User: The target is an archaeal ASCH domain-containing protein.

Target sequence: MKSLSIKQPWAELIMQGKKSIELRKWKTSFKGEFYVHASGNQDEEQMKRFNLKDLPRQAIIGKITLVEVKKYENEQEFLKDKNKHQAEKMEFGSYGFILENPVRLEKPIKQKGQLGFFEVDKN

Starting binder: QIHFSPRVMRHFLRKVGEMLRQVARKLRAGGVPLEELAGRALQAYDDIYDEAVKMQRREDAAQ

Advisor: All structures and binding outcomes here are computer predictions, not measurements.

User: What does Q43E, in the binder's second helix, do in the first round?

Advisor: Predicted affinity holds about level, so the starting design remains the template. Both side chains lie against target K25 and W26, hydrogen-bonding to W26 and the K25 backbone. Glutamate turns a contact with target R24 into a salt bridge, but binder Q22 loses its packing against target Q114 and L115, which may cancel the gain.

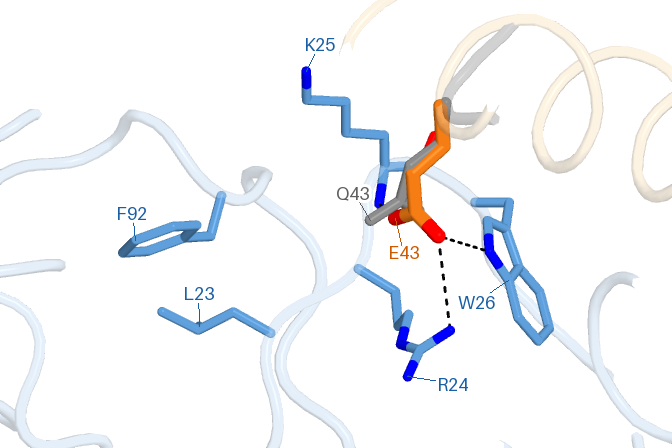
Q43E is shown with the old side chain gray, the new one orange, and target residues including R24, K25 and W26 blue. In every panel, a dashed line is a polar contact in that particular model; the discussion ignores those that don't recur across predictions.

User: And Q43Y?

Advisor: The design is predicted to bind far more weakly. It cannot be placed reliably on the target, so its contacts are unknown. The ring may be too bulky to reproduce glutamine's hydrogen bonds.

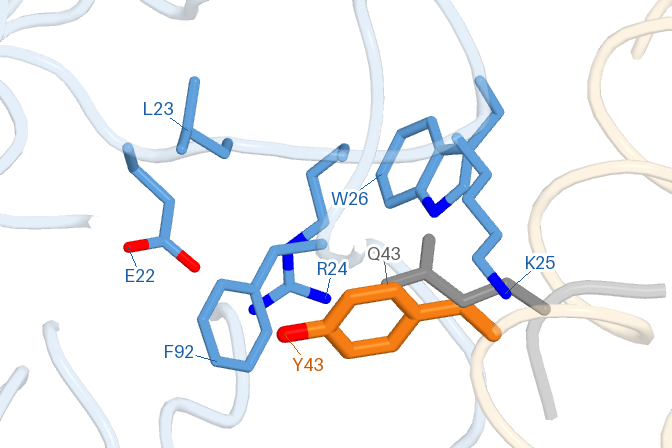
Q43Y is shown with target R24, K25, W26 and F92.

User: What about Q22M, in the first helix?

Advisor: Predicted affinity falls. Binder Q22 rests against target Q114 and L115 and hydrogen-bonds to the L115 backbone. Methionine lacks the amide for that bond, a plausible cause, though there is no dependable structure to confirm it.

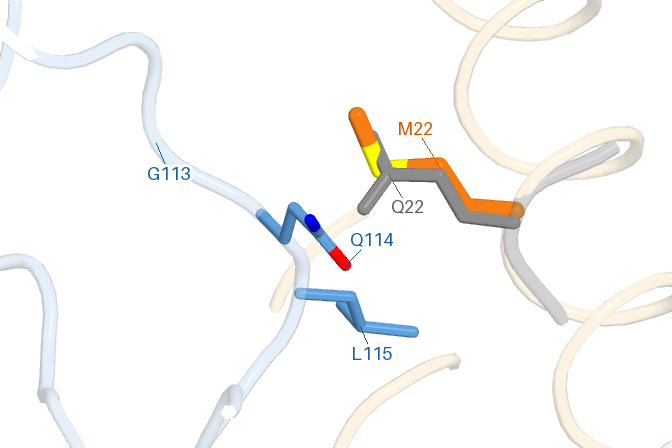
Q22M appears with target G113, Q114 and L115.

User: How does E36W fare in the second helix?

Advisor: This is expected to be a much weaker binder. Binder E36 contacts target W26, K27 and T28, with a hydrogen bond to T28. The new complex is uncertain, but tryptophan probably sacrifices that bond and may crowd the loop.

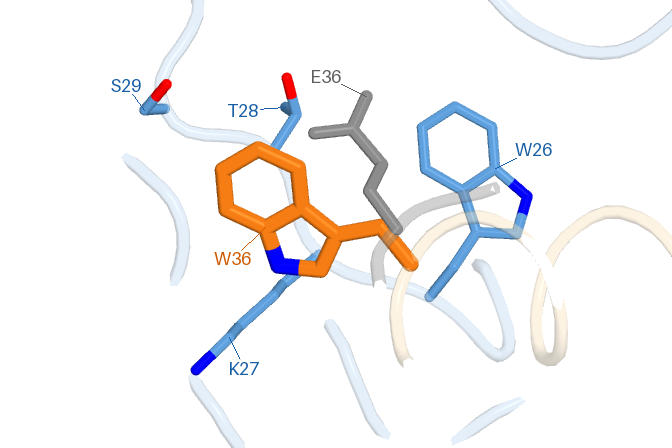
E36W is shown by the target loop from W26 to S29.

User: Farther along that helix, what does E51Q do?

Advisor: Predicted affinity hardly moves. Glutamate's hydrogen bond to target N41 gives way to a glancing contact, suggesting that the bond contributes little.

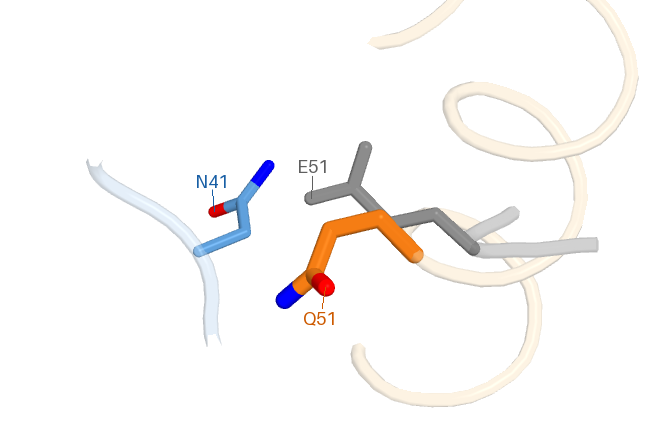
E51Q is shown with target N41.

User: And G39V, also in the second helix?

Advisor: Predicted affinity falls sharply. Binder G39 just grazes target W26, and the valine variant has no reliable placement. Having no side chain may be what lets the helix approach the tryptophan here.

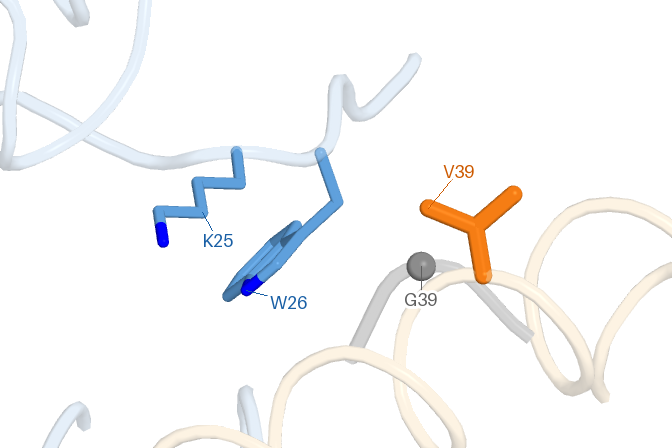
G39V appears beside target K25 and W26.

User: What happens with E51N?

Advisor: It is predicted to bind about as tightly as the template. The shorter asparagine keeps no consistent target contact, again suggesting that the bond to target N41 is dispensable.

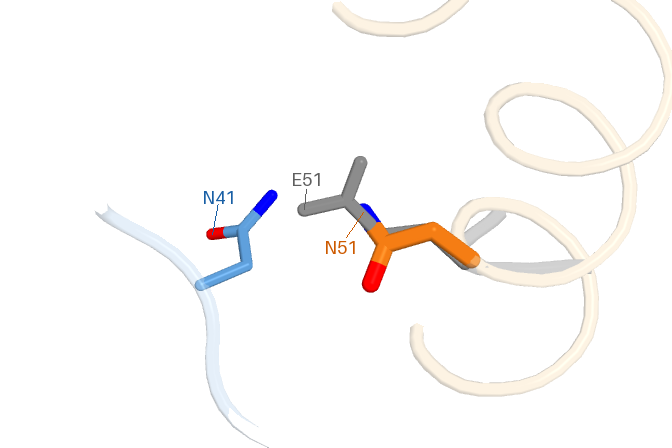
E51N is drawn with target N41.

User: What about R40L, in the second helix?

Advisor: Predicted affinity rises, and this design becomes the template. Like arginine, leucine sits against target W26, L115 and G116. Elsewhere, binder E35 gains a salt bridge to target K27, while binder Q43 loses contact with target R24. A shorter, uncharged side chain may suit this largely nonpolar patch better, and the new bridge may help.

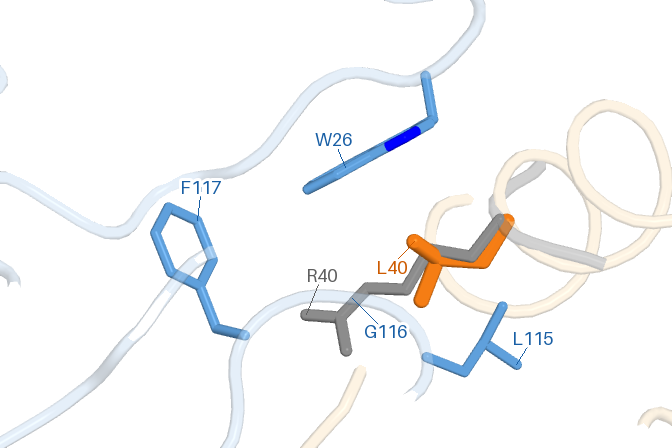
R40L is shown with target W26, L115, G116 and F117.

User: On that template, what does E36M do?

Advisor: The variant is predicted to bind more weakly. Methionine still meets target W26 but loses both the packing and the hydrogen bond at T28. Binder Q43 regains target R24, but binder K26 loses a hydrogen bond to the target F117 backbone, and binder E35 loses its salt bridge. Any of these losses could contribute.

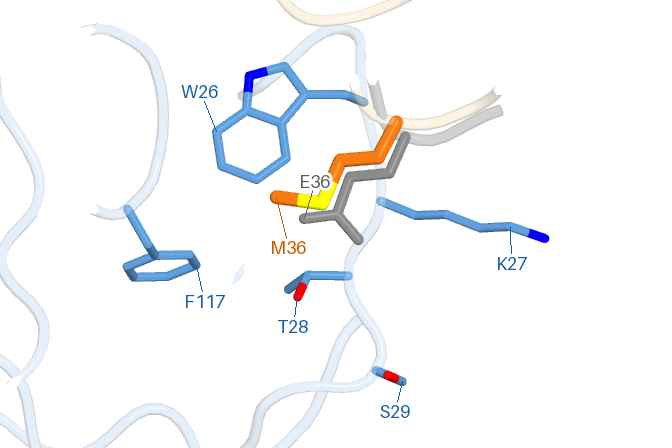
E36M appears with target W26, K27, T28 and F117.

User: And L40Q?

Advisor: This is expected to be a stronger binder, and it is carried forward as the template. Glutamine touches the same target residues, W26, L115 and G116, while the bridge from binder E35 to target K27 disappears, so the contacts do not explain the gain. Leucine and glutamine are both neutral and shorter than arginine, which may matter more than hydrophobicity.

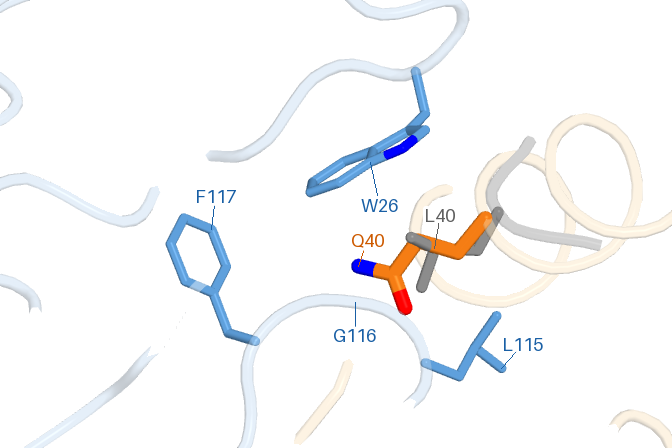
L40Q is drawn with target W26, L115, G116 and F117.

User: What does E36M do with binder Q40 in place?

Advisor: Predicted affinity falls steeply. Methionine lies against both target W26 and T28 this time, yet the hydrogen bond to T28 is gone. Packing alone seems a poor substitute for glutamate's polar interaction.

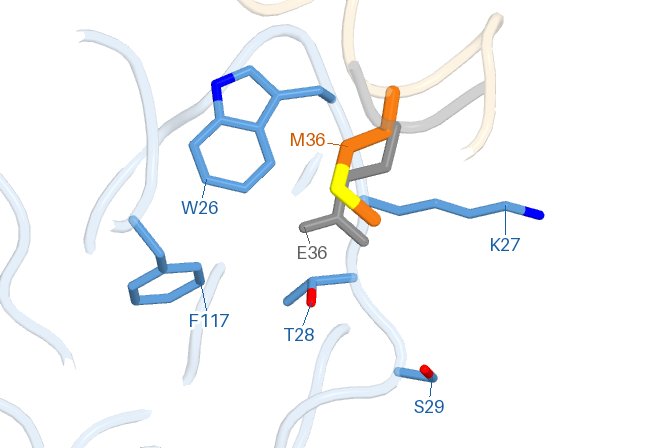
E36M is shown near target W26, T28 and S29.

User: How about K15E, in the first helix?

Advisor: Predicted affinity is essentially unchanged. Neither side chain makes lasting contact with the target, which probably explains why reversing the charge is tolerated.

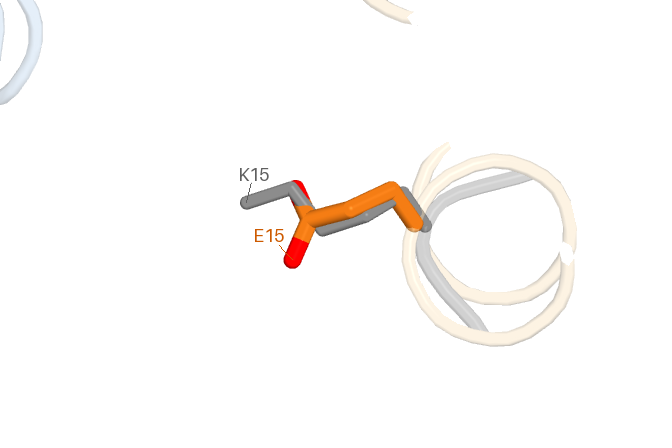
K15E is shown with no target residue near enough to draw.

User: And A41G, in the second helix?

Advisor: It is expected to bind about equally well. Alanine and glycine both only brush target L115, so the methyl group appears to add little.

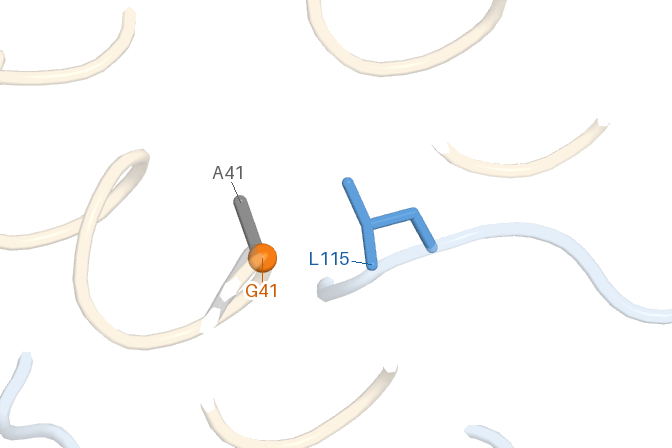
A41G appears with target L115.

User: What does R25A do in the first helix?

Advisor: Predicted affinity stays about the same. Binder R25 has no persistent partner on the target, and neither does alanine, so the shortening seems to remove nothing the interface uses.

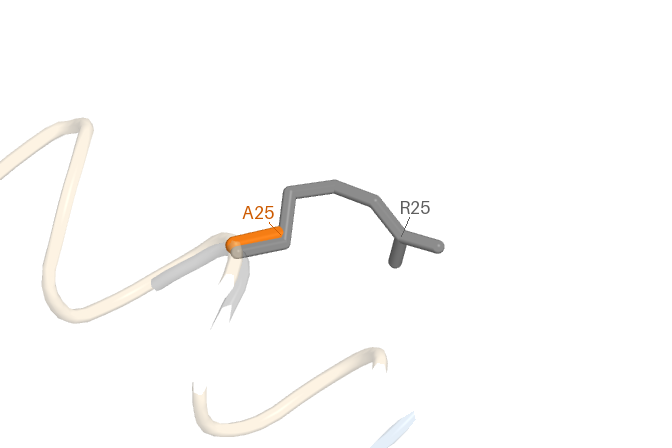
R25A is shown without target residues, as none lies close enough.

User: What about L37F, in the second helix?

Advisor: This replacement is predicted to make a weaker binder. Both residues make only marginal contact with target L115, leaving the decline unexplained. The larger ring might disturb the binder's own packing.

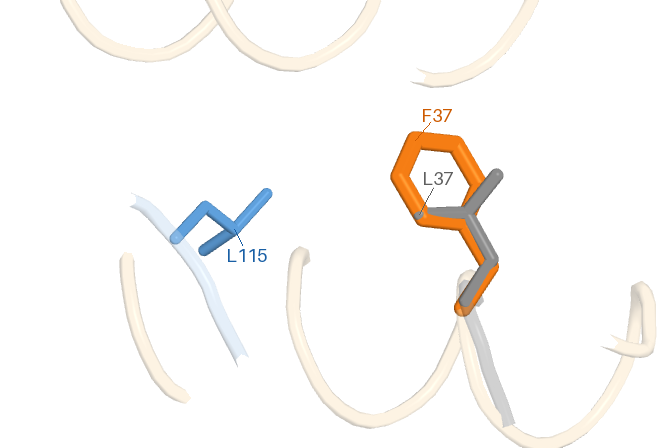
L37F is drawn beside target L115.

User: How does K26E fare in the first helix?

Advisor: Predicted affinity falls. In the template, binder K26 lies along target L115 and hydrogen-bonds to the backbone of L115 and F117. Glutamate cannot donate such bonds to backbone carbonyls and holds no stable target contact. A new salt bridge from binder D47 to target K7 apparently fails to compensate.

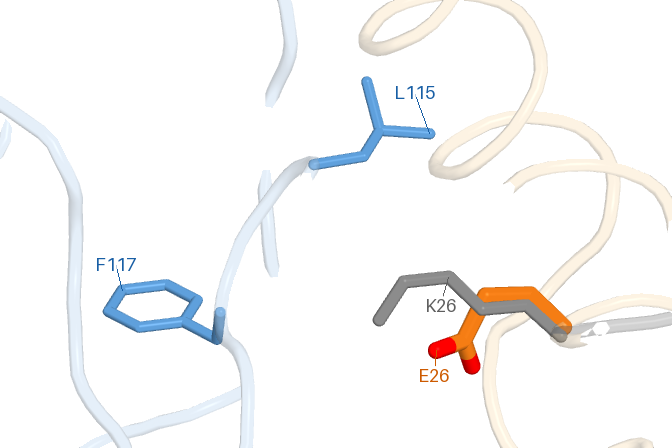
K26E is shown with target L115 and F117.

User: And Q43V?

Advisor: The design is predicted to bind much more weakly. Valine still rests against target K25 and W26 but forms neither of glutamine's hydrogen bonds, and binder D46 loses its salt bridge to target K25. Taken with the glutamate and tyrosine rounds, this suggests that the site needs a polar tip at glutamine's reach.

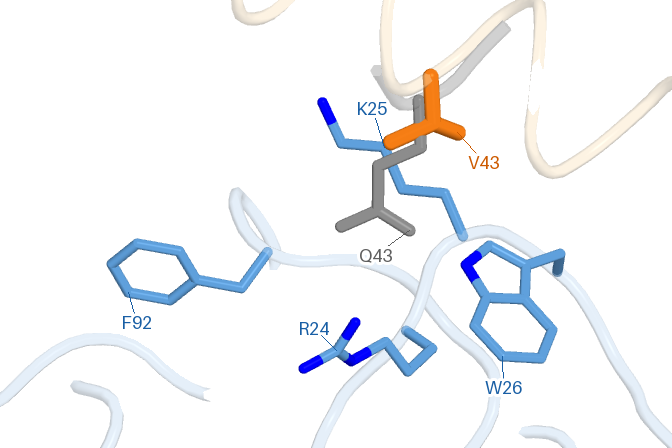
Q43V appears with target R24, K25, W26 and F92.

User: What happens with K26M?

Advisor: A weaker binder is expected. Methionine preserves the packing against target L115 but gives up the backbone hydrogen bonds to L115 and F117. As with glutamate, the missing amino group is the likely cause.

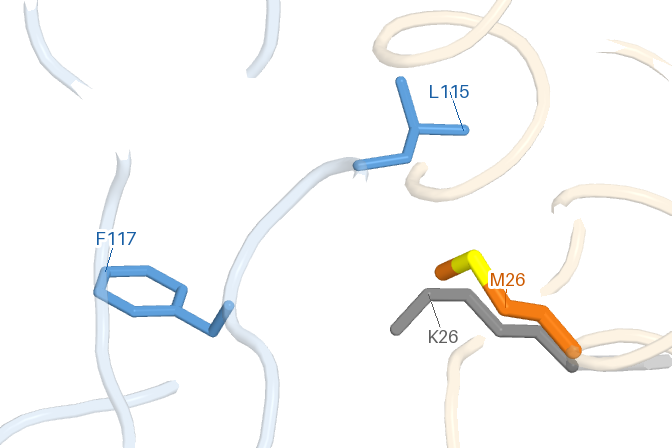
K26M is drawn with target L115 and F117.

User: Which design comes out best overall?

Advisor: The best carries only R40Q relative to the start, reached through R40L and then L40Q. It is predicted to bind far more tightly than the starting design, and its interface is modelled with confidence.

Final binder: QIHFSPRVMRHFLRKVGEMLRQVARKLRAGGVPLEELAGQALQAYDDIYDEAVKMQRREDAAQ

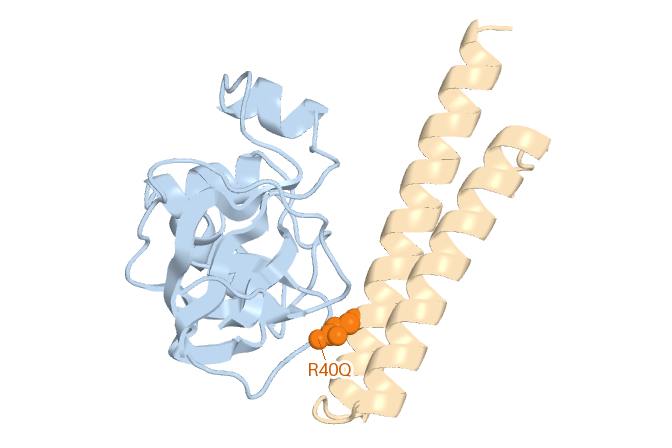
The whole final complex shows the target in pale blue and the binder in pale orange, with the R40Q side chain as orange spheres.

User: What does this target want from a binder?

Advisor: The predictions favor side chains that both pack against and hydrogen-bond to two target loops, K25 to T28 and Q114 to F117. On the binder's first helix, that means the amide of Q22 and the amino group of K26, which reach the target backbone around L115. On the second, it means E36 to accept a hydrogen bond from target T28, and glutamine or glutamate at 43 to engage target K25 and W26. Binder position 40 meets both loops and favors a neutral, medium-sized residue, with glutamine the best of those tried. Binder D46 adds a salt bridge to target K25, though no round replaces it.

The predictions argue against hydrophobic or aromatic replacements at binder positions 36 and 43, methionine at 22 or 26, a negative charge at 26, and added bulk at G39 or L37. Binder positions 15, 25, 41 and 51 tolerate the replacements tried, with no predicted gain.